User: The target is an anti-sigma factor antagonist from Pseudomonadota: MNLTTETVDGKTVLRLGEPRLDAHNSGELKDFMLRLLEGGGRHLIVDLSPVSFIDSSGLGALLSGQKNAALRSGAFMLAGLQPRVHAMFELTRLHRVFEIYSTVEDALRGE

The starting binder is a nanobody: DVQLVESGGGLVQPGGSLRLSCAASESISDWFFPAWYRQGPGEQRELVAVIDSFGTADYADSVKGRFTISRDNAKNMVYLLMSNLRPEDTAVYYCNRINRKPWGQGTQVTVSS

The two are predicted to dock like this:
């Protein structure tokens, strides 16, 4: 799975370089996020702007990231959801679970 | 707004056990992360136990192996079974979901010899 990270102002921006987050790659994403949190990263921003599709396995990985950050008193934010993905989050009420921002820049400001 | 009523706290010896209960005034079936937090004297409120949407429990390292969280969606109840309690577990315990909503009054747990 194509994952890149950048540290900006003490926050870790994680970019998924793939159009799909599904059963084929969600386990790898979940493990990668856990390693970042165990390594002392407390503030994760997941840039979903490349992602056009997420299934239940992908949602589980994101929920795991939120849970693991919260257990370490950290922060977990999503940014750049494409309209179809955002609509699915609203239908499933997942927008109530995550801090969601239009852009990574907005997430970095906490706006 | 949901009303949250925590109960089951008290004074207990080190090594003892307590079972905390949390009654919610609304359905908890749409809570993604039912959870227990605690706040010790002069400390920030911290997450100690959580259940994910698949029913899997997870715990802060400080309580892992000693605490067990459970939920009963039909009764709108969340529970925390605490065993092998230590003085550092002394705190006010609160139920909620991760990072949201008003808090209840909490229930005091005091572990003292």
């Amino acid at each position: 799975m194509n994952l890149t990270t950048e540290t900006v102002d003490g926050k870790t921006v994680l970019r998924l370089g793939e159009p799909r987050l599904d059963a084929h790659n969600s386990g790898e994403l979940k493990d990668f996020m856990l390693r970042l949190l165990e390594g002392g990263g407390r503030h994760l921003i997941v840039d979903l702007s490349p992602v056009s599709f997420i299934d239940s396995s992908g949602l589980g990985a994101l929920l795991s990231g939120q849970k693991n950050a919260a257990l370490r008193s950290g922060a977990f934010m999503l940014a750049g959801l494409q309209p179809r993905v955002h609509a699915m989050f609203e239908l499933t009420r997942l927008h109530r679970v995550f801090e969601i921002y239009s852009t990574v820049e907005d997430a970095l400001r906490g706006e | 707004d949901v009303q949250l009523v925590e109960s089951g706290g008290g004074l207990v010896q080190p090594g003892g056990s307590l079972r905390l209960s949390c009654a919610a005034s609304e359905s908890i079936s749409d809570w993604f992360f039912p959870a227990w937090y605690r706040q010790g004297p002069g400390e920030q409120r911290e997450l100690v136990a959580v259940i994910d949407s698949f029913g899997t429990a997870d715990y802060a390292d400080s309580v892992k192996g000693r605490f067990t969280i459970s939920r009963d969606n039909a009764k709108n109840m969340v529970y925390l079974l605490m065993s092998n309690l230590r003085p550092e577990d002394t705190a006010v315990y609160y139920c909620n979901r991760i990072n949201r909503k008003p808090w209840g009054q909490g229930t005091q747990v005091t572990v003292s010899s």

Where do they meet?

Reply: On a mostly helical face of the target, where hydrophobic L63, L71, L94 and V97 lie among basic K67, R93 and R96. Binder F32 and F33 cover target L63, K67, L94 and V97, while binder L47, V50, D58 and I98 gather around target K67, A70 and L71. Numbering is sequential along each chain, with no antibody scheme.

Nothing here is measured in a lab: structures and outcomes alike are computed. Each variant is compared with the working design, the best so far.

User: Binder R100, in CDR3, grazes target R96. Does the R100D variant retain less affinity than the starting design?

Reply: Yes, far less is predicted, and no reliable pose emerges. An acid might seem a better neighbour for arginine, so this contact doesn't explain the loss.

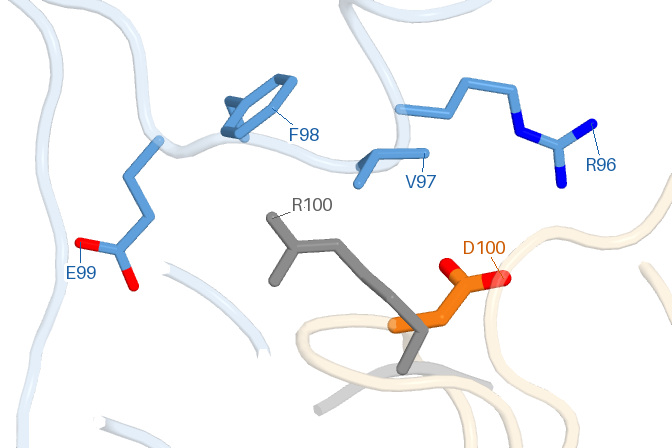
R100D near target R96 and V97, with the old side chain gray, the new one orange and target residues blue. Here and below, any dashes link polar atoms that lie close in one sampled model; only those that persist from model to model count as bonds in the text.

User: D52, in CDR2, only brushes target K67. Would D52Q count as affinity-maturing?

Reply: No, predicted affinity erodes sharply, leaving the binder's placement uncertain. Glutamine is longer and neutral, so a negative charge near the lysine may matter more than the faint contact suggests.

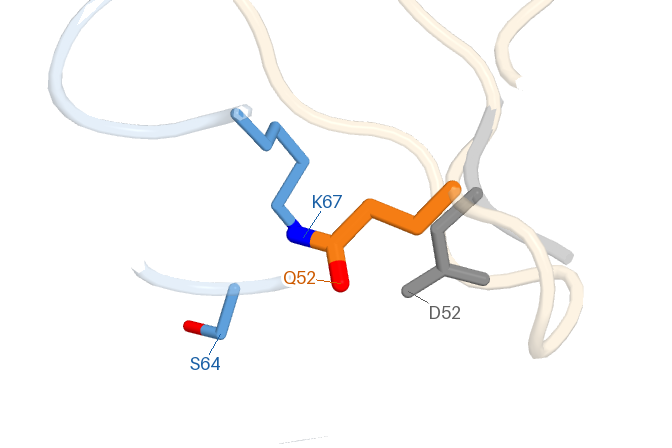
D52Q, overlaid on the earlier design's pose, with target S64 and K67.

User: F32, in CDR1, rests against target L94 and V97. Is F32L expected to keep, gain or lose binding?

Reply: It is likely to lose a great deal, with no dependable pose. Leucine is still hydrophobic, so that property alone seems insufficient here.

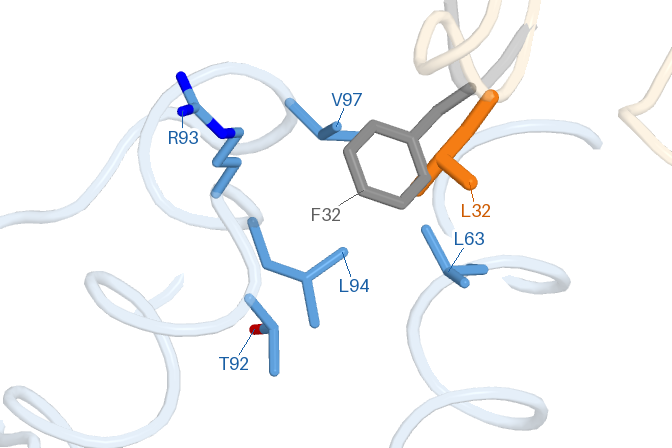
F32L with target L63, L94 and V97.

User: What would F32M, at that same L94 and V97 patch, do to binding strength?

Reply: Probably weaken it greatly. The model again cannot settle on a complex, and flexible methionine may be a poor match for the patch's shape.

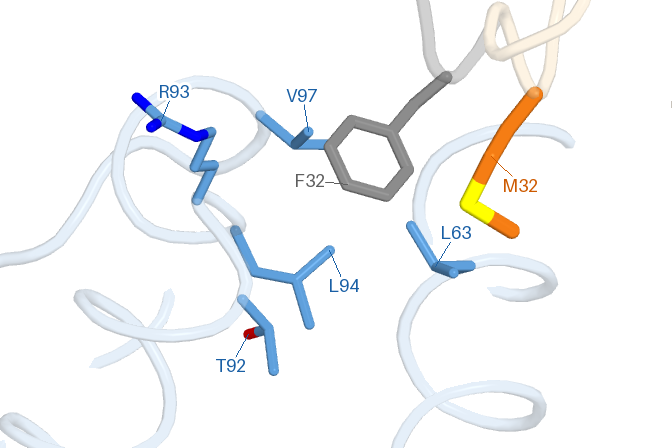
F32M with target L63, L94 and V97.

User: Back to D52, at the edge of target K67. Does D52G retain less affinity?

Reply: Yes, much less by prediction, with no trustworthy placement. Glycine removes the charge and may also loosen the loop.

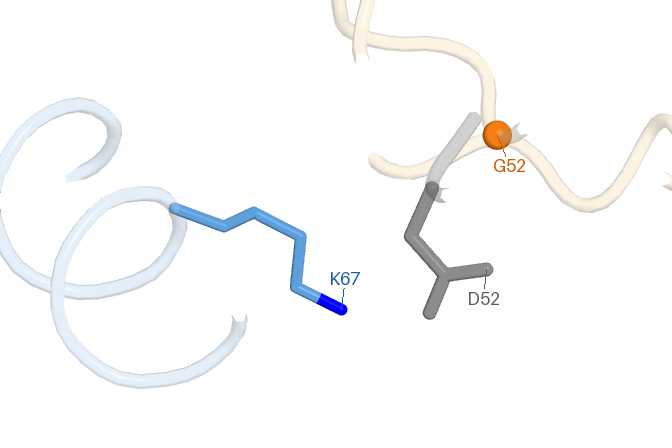
D52G beside target K67.

User: Would D52V, beside the same lysine, mature affinity?

Reply: No, computed affinity falls steeply and the pose is unresolved. Three very different replacements share the loss of the carboxylate, which points to that group. The starting design remains the working design.

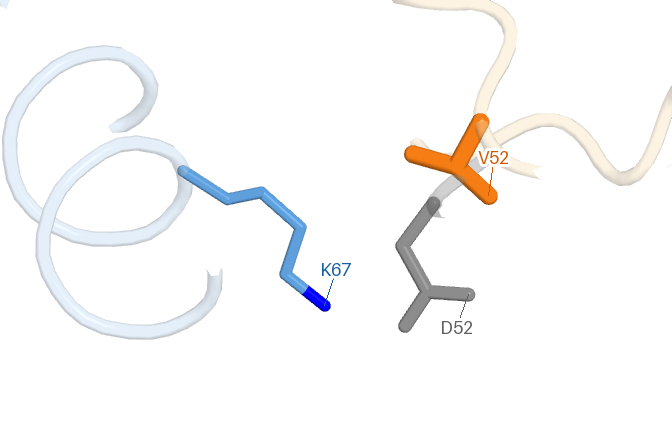
D52V beside target K67.

User: T56, in CDR2, has no steady target contact. Should T56D keep, gain or lose binding?

Reply: It is likely to gain, and T56D enters the working design. The aspartate has no steady contact either, so direct interactions don't explain this. Extra negative charge may suit the basic surface.

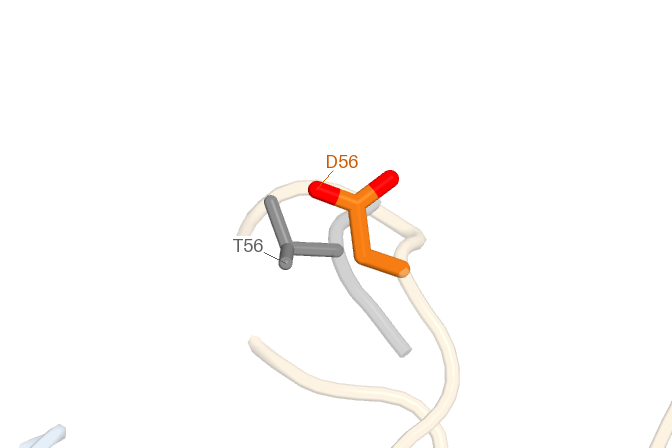
T56D, with no target residue close enough to draw.

User: F33, in CDR1, lies against target L63, Q66, K67 and V97. What would you expect from F33L?

Reply: Probably stronger binding, so it is carried forward. Leucine keeps those partners while the surroundings shift. Binder D52 now leans on target K67, and binder F54 reaches target S56 and G60. Binder D58 stops packing against target K67 and L71, and binder I98 leaves target Q66. The smaller side chain may let CDR2 settle differently.

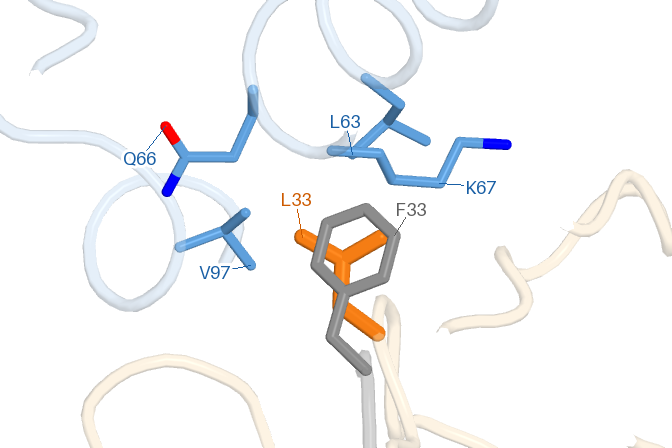
F33L among target L63, Q66, K67 and V97.

User: D30, in CDR1, forms a salt bridge with target R93. Does D30E retain less affinity than the working design?

Reply: No, predicted affinity is about the same. Glutamate makes no steady contact, which suggests the bridge contributes little. D30 stays.

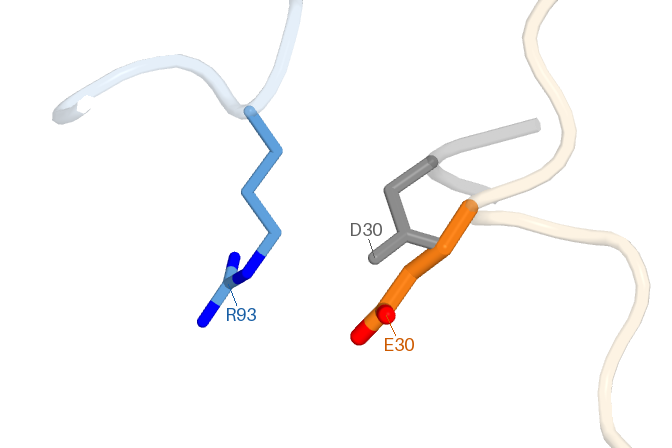
D30E near target R93.

User: F32 contacts target L94 and V97, and S53, in CDR2, skims target L63. Would F32I+S53M be affinity-maturing?

Reply: Yes, the pair is predicted to mature affinity, and both join the working design. I32 keeps L94 and V97 and adds target R93, while M53 packs against L63. Binder D58 regains its packing on target K67, binder R100 sits close to target R96, and binder I98 leaves target A70.

Better hydrophobic coverage is a plausible reason, but neither mutation can be credited alone. The background has also changed since F32L and F32M, so isoleucine isn't directly compared with them.

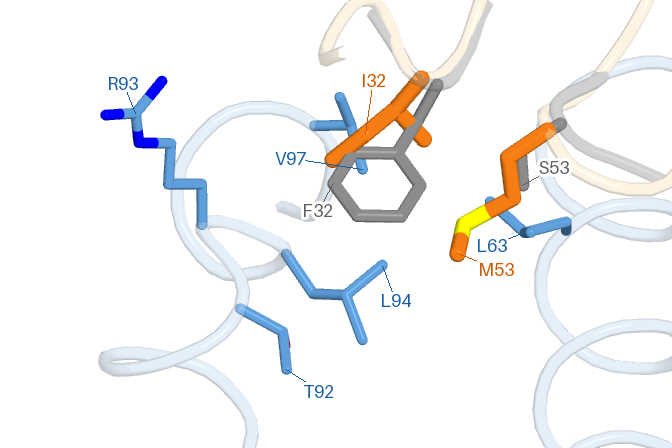
F32I+S53M with target L63, R93, L94 and V97.

User: V50, in CDR2, sits against target K67 and L71. Is V50L expected to keep, gain or lose binding?

Reply: Likely to lose binding, so valine stays. Leucine touches the same residues, and binder I98 picks up target V97. The contacts show no obvious fault, though the space may be tight for a longer side chain.

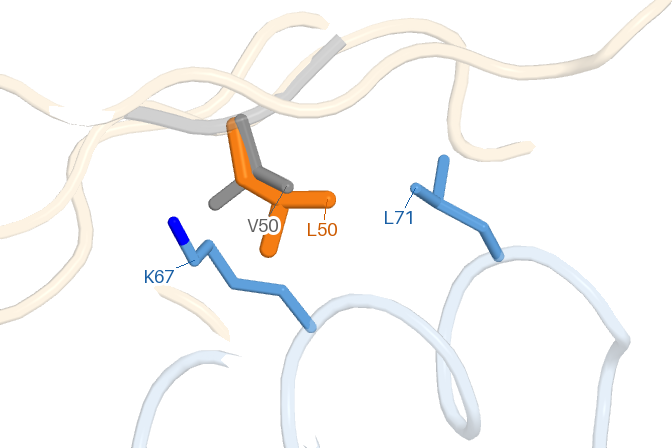
V50L with target K67 and L71.

User: D52 now packs against target K67 and forms a salt bridge with it. What would D52Y do to binding?

Reply: Probably weaken it severely, and no credible pose remains. Tyrosine cannot form that bridge. Like the earlier replacements, it suggests this position needs its acid.

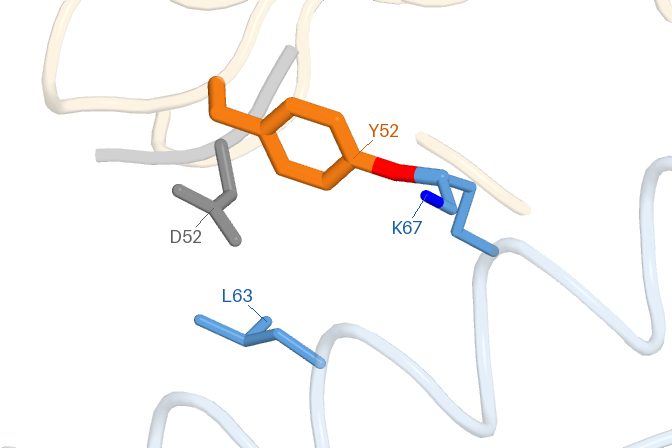
D52Y with target L63 and K67.

User: Does V50F, replacing the valine against target K67 and L71, retain less affinity?

Reply: Yes, the predicted drop is large, and the binder has no clear placement. A rigid ring probably crowds the target helix more than leucine does.

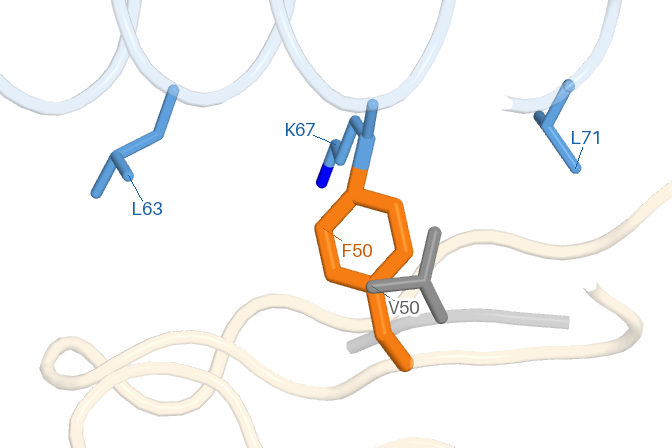
V50F with target L63, K67 and L71.

User: Would V50W, facing those same two residues, mature affinity?

Reply: No, modelled affinity erodes badly, again without a reliable complex. Every enlargement tried here loses ground, consistent with room for only a small side chain.

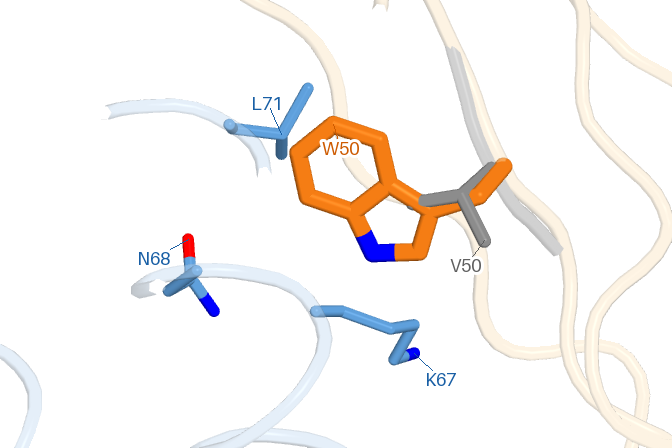
V50W, overlaid on the earlier design's pose, with target K67, N68 and L71.

User: Y59, in CDR2, makes glancing contact with target L71. Should Y59N keep, gain or lose binding?

Reply: Likely to keep it. Asparagine grazes L71 too, although binder D58 loses its packing on target K67. The ring seems dispensable, but with no gain, Y59 stays.

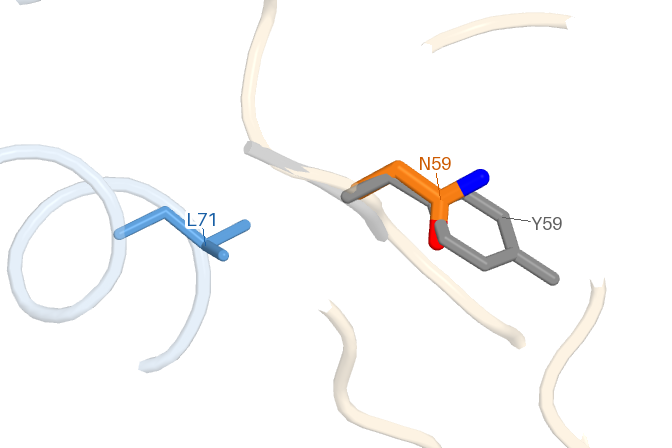
Y59N near target L71.

User: F54, in CDR2, covers target S56, L59, G60 and L63. What would F54R do to binding strength?

Reply: Probably weaken it, so it is not kept. Arginine hydrogen-bonds to the backbone of target S56 and still touches G60, but gives up L59 and L63. Binder R100 also moves away from target R96. The new bond apparently cannot replace a flat ring lying over the helix, where glycine leaves room for it.

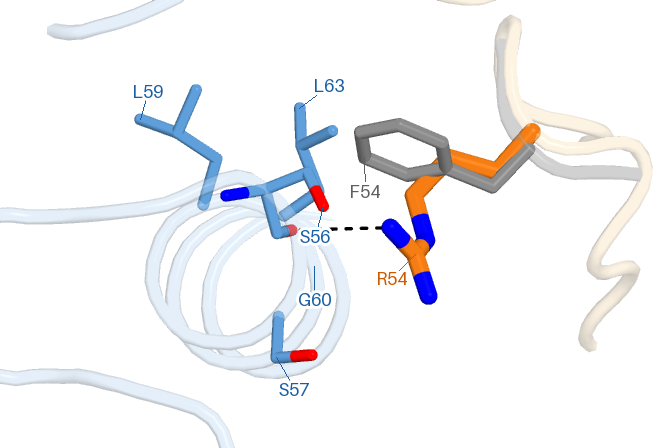
F54R with target S56, L59, G60 and L63.

User: R100 lies close to target R96, a like charge. Does R100K retain less affinity?

Reply: No, the prediction is essentially unchanged, and R100 stays. Lysine only brushes R96. Given R100D, a long basic side chain seems preferable to a short acid, for reasons the contacts don't reveal.

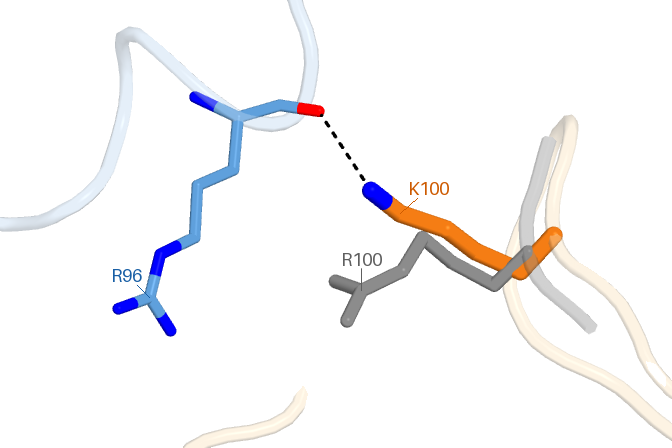
R100K near target R96.

User: D58, in CDR2, packs against target K67 and N68, with a salt bridge to the first and a hydrogen bond to the second. Would D58Y be affinity-maturing?

Reply: No, predicted affinity collapses and the pose becomes uncertain. Tyrosine probably disrupts this polar network by removing the charge and adding bulk.

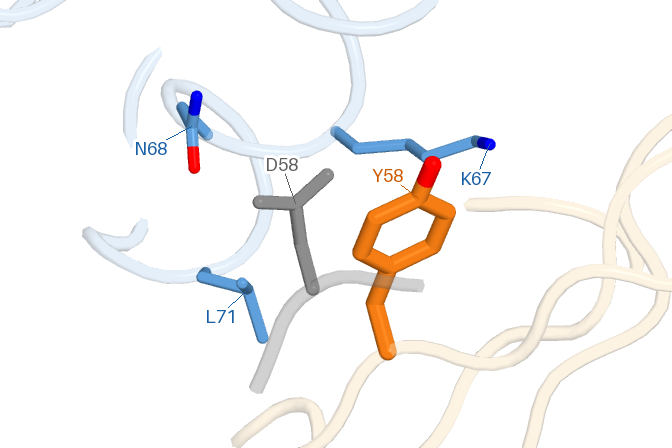
D58Y with target K67, N68 and L71.

User: F54 covers target S56, L59, G60 and L63, and binder D56 now has a backbone hydrogen bond with target K67. Is F54I+D56Y expected to keep, gain or lose binding?

Reply: Likely to lose heavily, so neither is kept. I54 has no steady contact, and Y56 only grazes K67. Binder D52 stops packing against that lysine, while binder N99 gains a hydrogen bond to the backbone of target V97. Losing the ring and losing the acid could both hurt, and this variant cannot separate them.

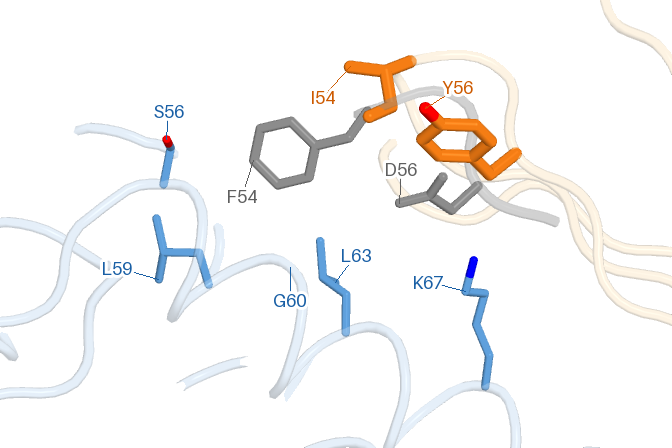
F54I+D56Y with target S56, L59, G60, L63 and K67.

User: Which design comes out best overall?

Reply: The one carrying F32I+F33L+S53M+T56D, with a confidently modelled interface and far better predicted binding than the start: DVQLVESGGGLVQPGGSLRLSCAASESISDWILPAWYRQGPGEQRELVAVIDMFGDADYADSVKGRFTISRDNAKNMVYLLMSNLRPEDTAVYYCNRINRKPWGQGTQVTVSS

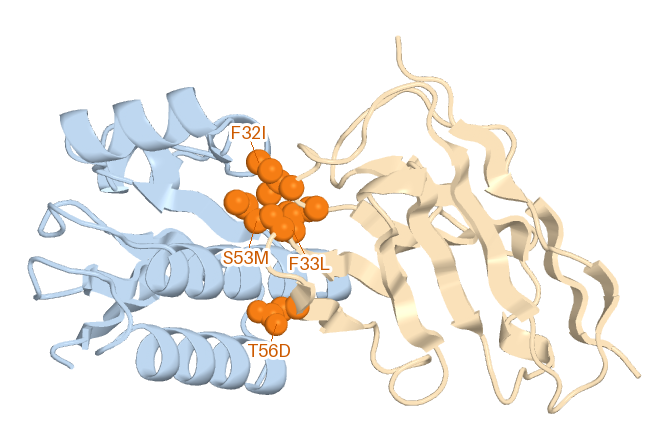
The final complex, with the target pale blue, the binder pale orange and side chains that differ from the start as orange spheres.

User: What does this target want from a binder?

Reply: The predictions favor acids around target K67. Binder D52 and D58 both form salt bridges with it, and every replacement tried at either position is heavily penalized. Aspartate at binder 56 also helps, perhaps indirectly.

They also favor well-fitted hydrophobic side chains: I32 and L33 over target L63, L94 and V97, M53 against target L63, and the F54 ring across target S56 to L63. I32 and M53 are supported only as a pair. Binder 50 should stay small, with valine facing target K67 and L71, beside the untested framework residue L47.

Binder 30, 59 and 100 tolerate glutamate, asparagine and lysine respectively, without gain. The predictions argue against added bulk at 50, removing the acids at 52 or 58, arginine at 54, aspartate at 100 and, at least in the starting background, leucine or methionine at 32.